# Fitting a minibinder to an abortive infection protein-like domain

The target is an abortive infection protein-like C-terminal domain-containing protein, possibly just one domain of it: MREKVDKTIGKIIPDSVVKFNAVYNNLKTENEENWSNAVHSCRKILKDLADSIYPPTDDIEKEVDGKLKKIELGEERYINRILEFIDNKSDSESFKSVVGSQLRFIGDRLISILEASHKGSHTTIVSKEEANRVVVYTYLLIGDILSLVDIKI

The starting binder, 66 residues long: QELTPKEREILETAIELSKEMKERLEELEERAKEEGMSEEEYAEEVGEIQAEQQEKAFERFTKVLQ

This is the structural model for those sequences.
């Protein structure tokens, strides 16, 4: 008897999976606002993923390079929560490094978009190529998370 | 609640790419230990695996998303 993939995915990645069709439709247009909307949809996907696999919690301290560092794990620190999940689930330093760099790239793009919005700029900083990269990395990350929990499709 | 065929194909592709990368990184880790690979050589090999995965992912997801 095989385990149903949809039931397991629904436990980990609830409504976020449904939204990728809308993300792709926004990428297909030649409209900078739609490209930015695709990137914002990735933020929602990543936040929902984080809330499922590592709910918001109290900050922790970890030793990094011989020094204790505070790692914030609150509601808005969803990138940190995903990174902590990966760190707990994998012993491979190279895998954690690769996935971490992809996740930080996505996080940096999302921060840049928010800053442009706050300044009242009508000039988007997201090109189609950048939006495509954020979308691809987001789905690679979803694959990485699913592979860490042994999801079989 | 249920995955559409396209959603399933995207997730299956993502999982396959992740498993391929993990296998390559594990093989590199074993080779690096056996050969006494320097940190610089190791980081370069990791970067090559990552770059190849990213390029493959662009091709695979673009095909599915069209």
């Amino acid at each position: 008897m095989r385990e149903k993939v949809d039931k397991t995915i629904g436990k980990i990645i609830p409504d976020s999976v449904v939204k990728f069709n809308a993300v792709y439709n926004n990428l297909k247009t030649e409209n900078e606002e739609n490209w930015s909307n695709a990137v914002h949809s990735c933020r929602k996907i990543l936040k929902d993923l984080a809330d499922s696999i590592y709910p918001p919690t109290d900050d922790i301290e970890k030793e990094v390079d011989g020094k204790l560092k505070k790692i914030e794990l609150g509601e808005e620190r969803y990138i940190n929560r995903i990174l902590e999940f990966i760190d707990n689930k994998s012993d491979s330093e190279s895998f954690k490094s690769v996935v971490g760099s992809q996740l930080r790239f996505i996080g940096d793009r999302l921060i840049s978009i928010l800053e442009a919005s706050h300044k009242g700029s009508h000039t988007t900083i997201v090109s189609k190529e950048e939006a495509n990269r954020v979308v691809v990395y987001t789905y690679l990350l979803i694959g990485d998370i699913l592979s860490l929990v042994d999801i079989k499709i | 609640q249920e995955l559409t065929p396209k959603e399933r194909e995207i997730l299956e592709t993502a999982i396959e790419l992740s498993k391929e990368m993990k296998e390559r990184l594990e093989e590199l880790e074993e080779r690096a230990k056996e050969e006494g690979m320097s940190e610089e050589e190791y980081a370069e090999e990791v970067g090559e695996i990552q770059a190849e995965q990213q390029e493959k992912a662009f091709e695979r997801f673009t095909k599915v998303l069209q």

The site is mostly helical. Binder helix 1 runs from target D6 and F20 past L146 and I153 to a patch around F95 and V98. Helix 2 returns along target Y137, Y139 and L140 toward Y24.

All structures here are models, and the binding outcomes are predicted from them rather than measured. Each mutant is compared with the parent, the best design so far. Substitutions are always in the binder.

## Along the two helices

Mutant 1 combines R8->Q and Q54->N. Binder R8 forms a salt bridge with target D6, and binder Q54 hydrogen-bonds to target Y137. Would ordering this mutant give a better binder?

Prediction: No, a worse one. Q8 packs on target V5, while the shorter N54 shifts its hydrogen bond to target Q102, which binder Q53 releases. The new contacts apparently fail to replace the old, and the parent stays.

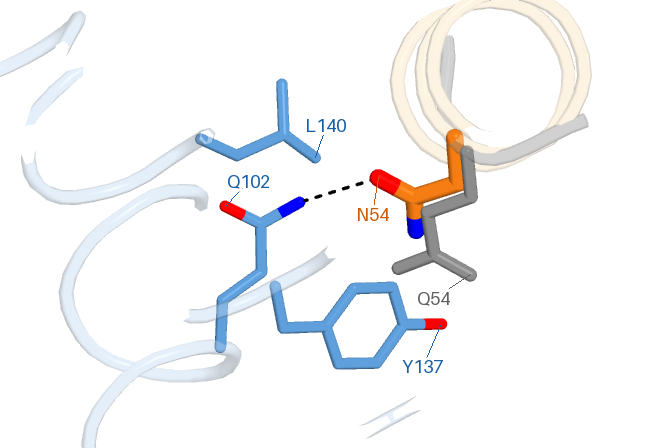
Q54->N near target Q102, Y137 and L140, with the old side chain gray, the new one orange and target residues blue. Throughout, dashed lines are the polar contacts of just the one model drawn; the text goes by what most predictions agree on, which may be fewer bonds.

Mutant 2 carries L25->K and L65->F. Binder L25 rests on target S94 and F95, and binder L65 on target Y24. Does the pair improve binding, or is it a liability?

Prediction: It is a serious liability. K25 trades target F95 for V98, and F65 adds target Y139. A charge on a nonpolar patch may be costly, though the bulkier ring could also contribute.

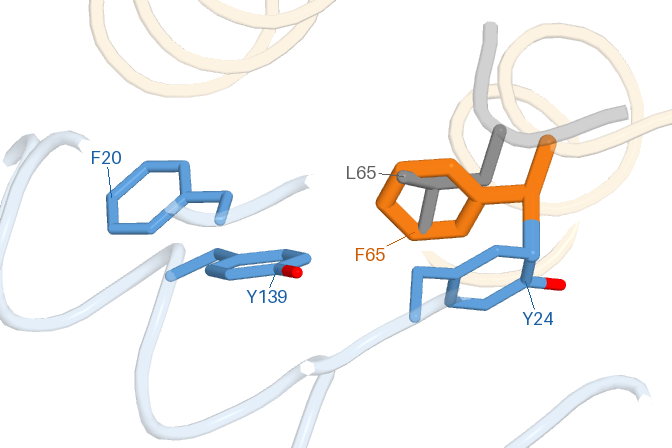
L65->F beside target F20, Y24 and Y139.

Mutant 3 makes I15->L and E26->K. Binder I15 packs on target L146 and I153, while binder E26 has no lasting contact. Is this a stronger or a weaker candidate?

Prediction: Stronger, it seems, and it becomes the parent. L15 keeps both partners and adds target S147, while K26 makes no consistent contact. Leucine's shape may fit better, but the substitutions are not tested separately.

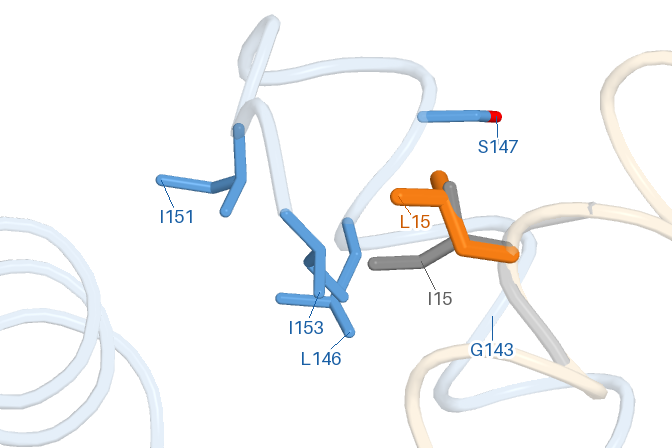
I15->L among target L146, S147, I151 and I153.

Mutant 4 has E2->N and Q50->A. Binder E2 grazes target D6 and K19, and binder Q50 packs on target V98 and hydrogen-bonds to S101 and Q102. Does the mutant stick better?

Prediction: No, binding stays roughly where it was, so the parent is kept. N2 makes a backbone hydrogen bond to target K19, and A50 retains only V98. The glutamine's hydrogen bonds appear dispensable, perhaps because water can replace them.

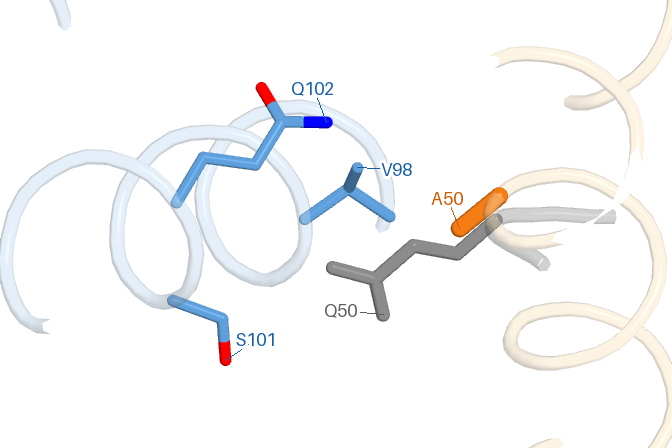
Q50->A opposite target V98, S101 and Q102.

## Helix 1 and the nonpolar patches

Mutant 5 brings K6->Q, E7->R and F61->K. Binder K6 has no stable partner, binder E7 pairs with target K19, and binder F61 packs on target V136, Y139 and L140. Does affinity go up or down?

Prediction: Down. Q6 hydrogen-bonds to target N21 and R7 forms a salt bridge with target D15, but K61 touches only target V135 and Y139. The lost aromatic packing plausibly outweighs the polar gains.

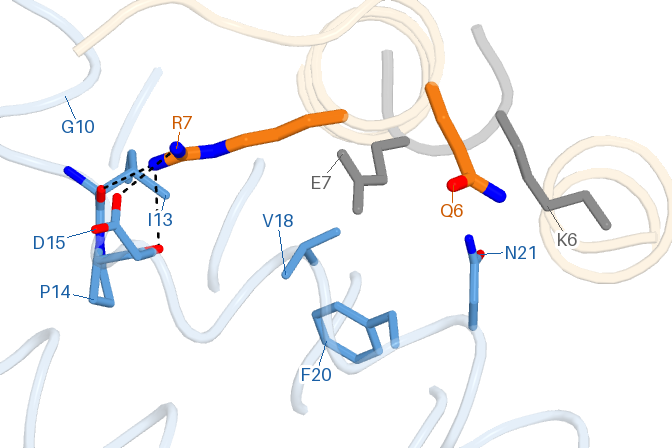
E7->R and K6->Q near target I13, P14, D15 and N21.

Mutant 6 joins R8->Y, I10->M and L25->Y. Binder R8 lies against target R2 and D6, binder I10 against target F20 and Y139, and binder L25 against target S94 and F95. Is the change neutral?

Prediction: No, it is detrimental. M10 keeps its partners, but Y8 hardly reaches target D6, and binder E12 and L15 lose target I153. Like lysine earlier, Y25 leaves target F95, suggesting that leucine suits this spot better.

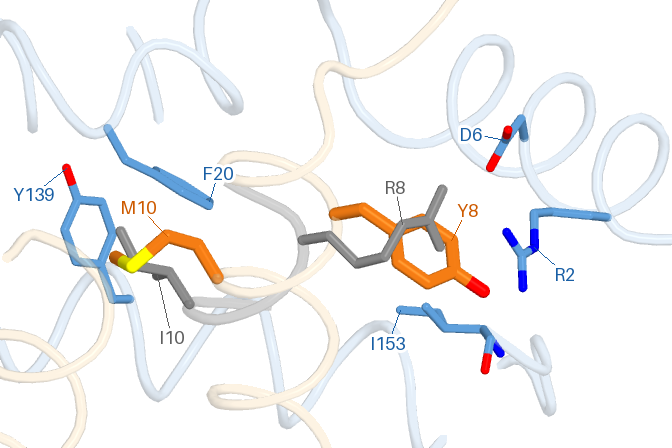
R8->Y and I10->M with target R2, D6, F20 and Y139.

Mutant 7 pairs M21->N with L65->K. Binder M21 covers target F95 and V98, while binder L65 packs on target Y24 and hydrogen-bonds to it through the backbone. Would this be a better binder to order?

Prediction: No, a worse binder. Neither new residue holds a contact. Polar side chains probably make poor partners for these nonpolar surfaces, though the share of each is unknown.

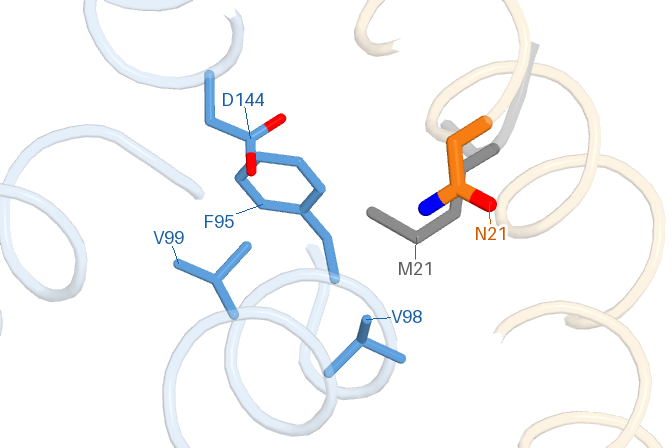
M21->N facing target F95, V98, V99 and D144.

Mutant 8 introduces S18->G and K22->R. Binder S18 hydrogen-bonds to target D144 and S147, and binder K22 touches target F95 and the S147 backbone. Is this an improvement or a liability?

Prediction: It improves binding and becomes the parent. G18 only brushes the target, while R22 keeps lysine's contacts and adds packing on target S147 and L148. Binder R8 gives up its salt bridge and, with binder L11, settles on target I153. A smaller residue and a broader one may together let the helix seat better.

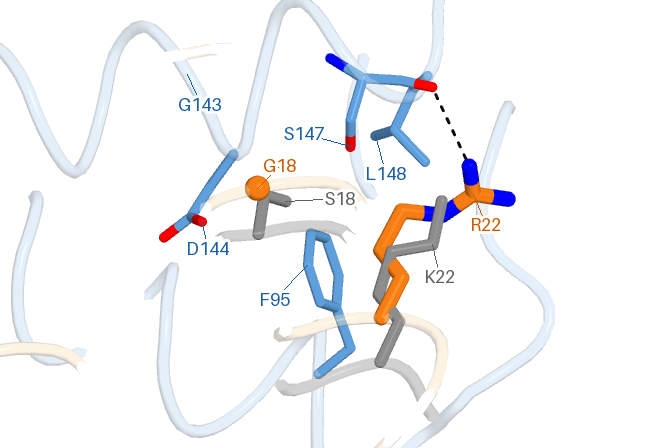
S18->G and K22->R near target F95, D144, S147 and L148.

## The central face, around target Y139 and L146

Mutant 9 makes A14->K and F58->P. Binder A14 lightly touches target Y139 and G143, and binder F58 packs on target R133, V136 and Y137. Is the candidate stronger or weaker?

Prediction: Far weaker, it seems, and the complex cannot be modelled reliably. No contacts are available to explain this, but proline disrupts helices, and lysine may not fit where alanine sits.

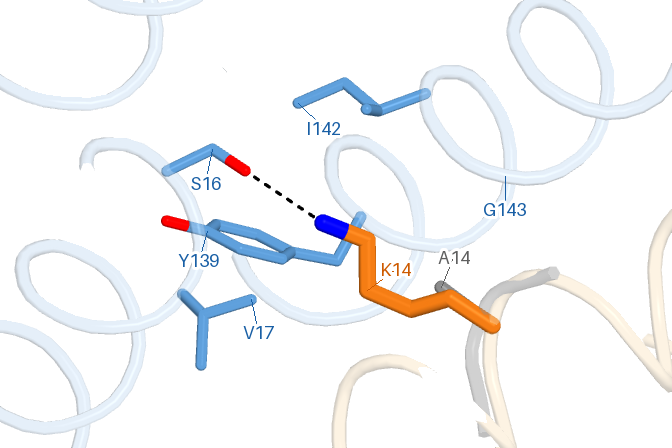
A14->K near target V17, Y139, I142 and G143.

Mutant 10 combines L15->F and F58->Y. Binder L15 packs on target L146 and I153, and binder F58 on target R133, V136 and Y137. Do these substitutions help the binder stick?

Prediction: No, they make binding much worse. Y58 loses target Y137. F15 reaches target S147 and I151 but leaves I153, as do binder R8, L11 and E12. The ring at 15 may be too bulky for this cluster.

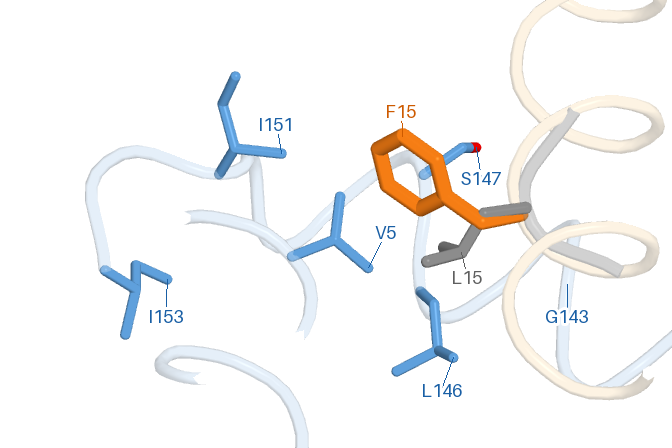
L15->F among target L146, S147, I151 and I153.

Mutant 11 carries M21->L, Q50->A and A57->G. Binder M21 touches target F95 and V98, binder Q50 target V98, and binder A57 target L140. Which way does affinity move?

Prediction: Up, and this is the new parent. L21 holds target F95, A50 holds V98, and G57 scarcely meets L140. Binder I10 and A14 gain packing on target Y139, and binder V46 on target S94, so trimming side chains may allow a closer fit. Q50->A brought no gain in mutant 4, which hints at the other two substitutions.

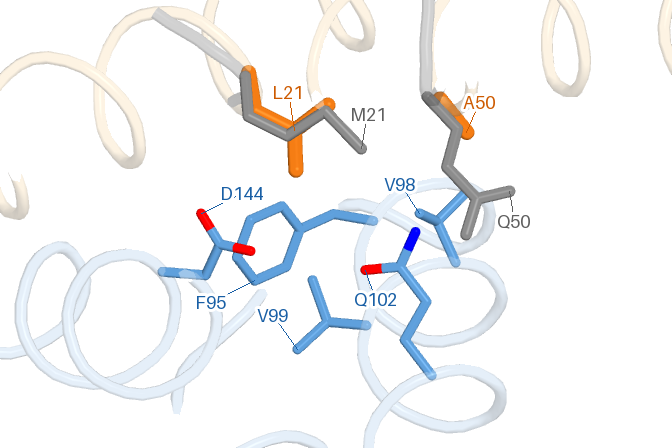
M21->L and Q50->A by target F95, V98 and Q102.

Mutant 12 has K19->R and V46->A. Binder K19 skims target S147 and I151, and binder V46 packs on target S94. Is this neutral for binding?

Prediction: Yes, neutral, and the parent stays. R19 remains peripheral, and A46 nearly loses target S94, which binder Y42 now contacts. Neither position seems to bear much load.

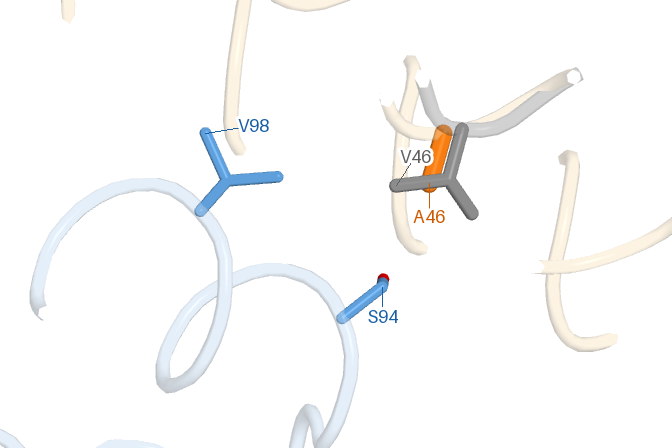
V46->A near target S94 and V98.

## Helix 2 and its neighbors

Mutant 13 makes R22->Y and Q54->M. Binder R22 spans target F95, S147 and L148, and binder Q54 packs on target Y137. Would ordering it give a better binder?

Prediction: No, an equivalent one, so it is not carried forward. Y22 keeps target F95, packs on S92 and hydrogen-bonds to D91, while M54 adds target Q102. These contacts may simply offset those lost.

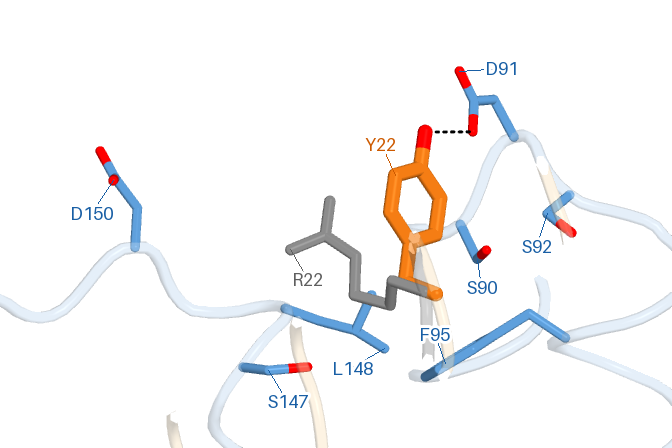
R22->Y with target D91, S92, F95, S147 and L148.

Mutant 14 brings G57->R and F61->D. Binder G57 is just within reach of target L140, and binder F61 packs on target Y139 and L140. Do they help, or are they a liability?

Prediction: They are a major liability. R57 forms a salt bridge with target D144 and D61 still touches both partners, but binder F58 loses target R133 and Y137. Burying a carboxylate is probably costly, and arginine may crowd the interface.

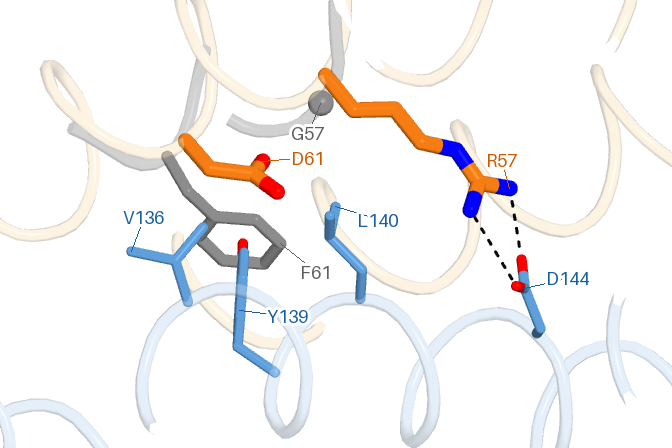
G57->R and F61->D opposite target Y139, L140 and D144.

Mutant 15 pairs F58->Y with L65->I. Binder F58 rests on target R133, V136 and Y137, while binder L65 packs on target F20 and Y24 and makes a backbone hydrogen bond to K28. Is this candidate stronger or weaker?

Prediction: Neither, it seems, and the parent is retained. Y58 keeps its packing and hydrogen-bonds to target N132, and I65 holds both target rings. Since tyrosine is tolerated here, L15->F is the likelier cause of mutant 10's decline.

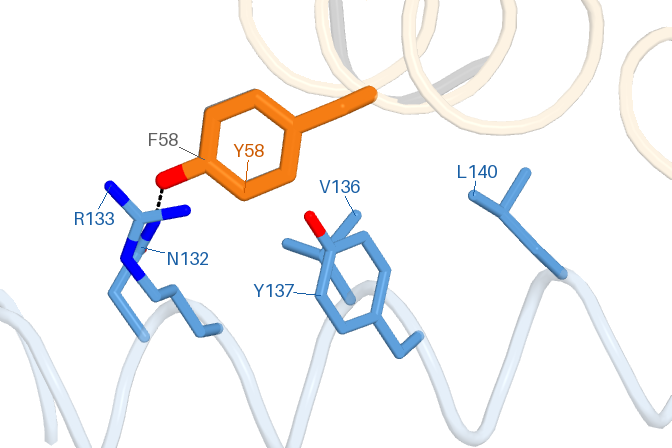
F58->Y beside target N132, R133, V136 and Y137.

## Both ends of helix 1

Mutant 16 combines L11->H and L65->F. Binder L11 packs on target I153, and binder L65 on target F20 and Y24. Does the binder stick better?

Prediction: No, binding gets worse. H11 moves to target V17, V18 and Y139 and makes hydrogen bonds, but both it and binder L15 leave target I153. F65 loses target F20. Either loss of nonpolar packing could be responsible.

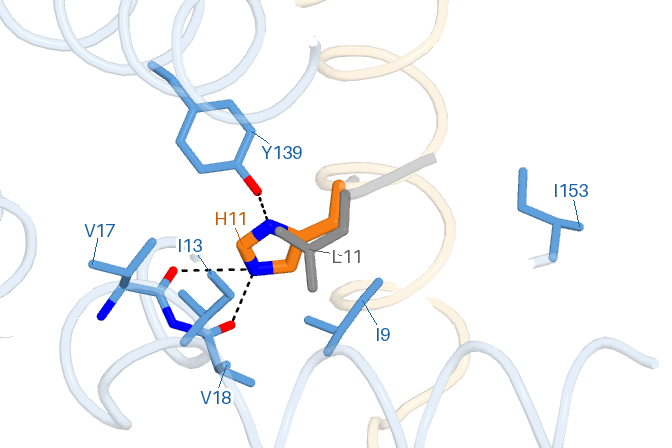
L11->H among target V17, V18, Y139 and I153.

Mutant 17 carries E12->Y and L21->D. Binder E12 lies on target I153, and binder L21 on target F95. Does this push affinity up or down?

Prediction: Down. Y12 keeps target I153, but D21 leaves target F95 and sits against D144. Lost packing and repulsion between like charges are the likely reasons.

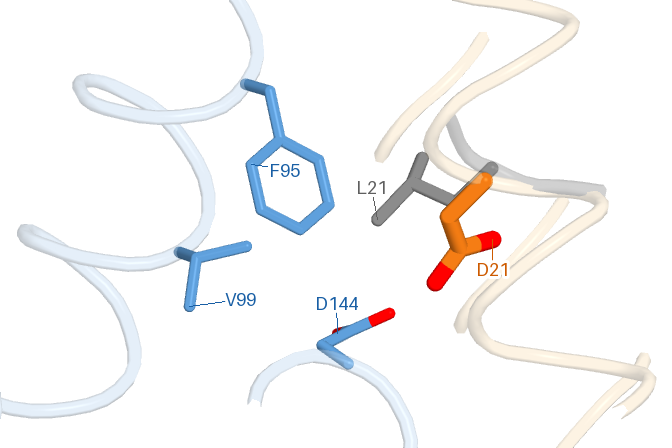
L21->D near target F95, V99 and D144.

Mutant 18 makes R8->V and E29->Q. Binder R8 packs on target I153, and binder E29 hydrogen-bonds to target S92 and S94. Is the change neutral?

Prediction: No, it is detrimental. V8 only grazes target V5, and Q29 has no lasting partner. Valine may lack the reach, and an amide may suit the serines less well than a carboxylate.

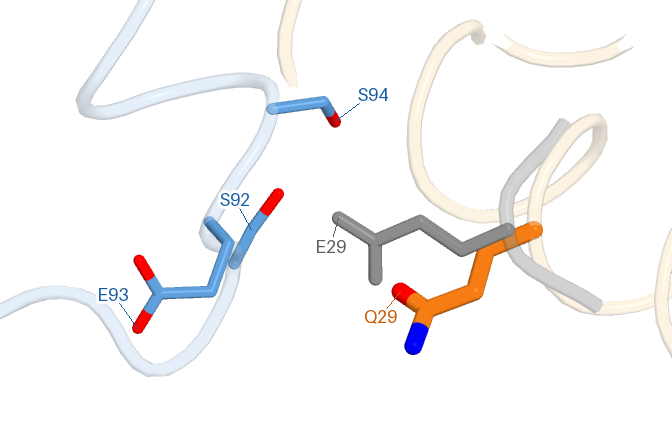
E29->Q beside target S92, E93 and S94.

## The whole interface

The best design is mutant 11, which carries I15->L, S18->G, M21->L, K22->R, E26->K, Q50->A and A57->G. It is predicted to bind far better than the starting design, and its confidently modelled interface also shows binder K26 in a salt bridge with target D91.

Its sequence: QELTPKEREILETALELGKELRERLKELEERAKEEGMSEEEYAEEVGEIAAEQQEKGFERFTKVLQ

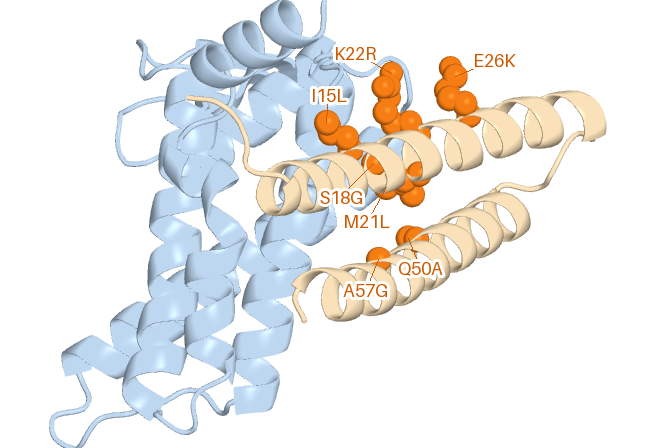
The final complex, with the target pale blue, the binder pale orange and side chains that differ from the start as orange spheres.

The predictions favor well-fitted nonpolar packing, although substitutions made in groups leave each position's role an inference. On helix 1, they favor leucines at binder 11 and 15 against target I153, with R8 alongside, and at 21 and 25 against target F95. Binder 22 takes a large side chain, arginine or tyrosine, and binder E29 suits target S92 and S94.

On helix 2, they favor an aromatic at binder 58 against target R133, V136 and Y137, phenylalanine at 61 against target Y139 and L140, and leucine or isoleucine at 65 against target F20 and Y24. Small residues appear to suit binder 14, 18, 50 and 57.

The predictions argue against polar or charged residues at binder 21, 25, 61 and 65, phenylalanine at 15 or 65, and proline within helix 2. A new hydrogen bond or salt bridge is unlikely to repay the loss of this packing.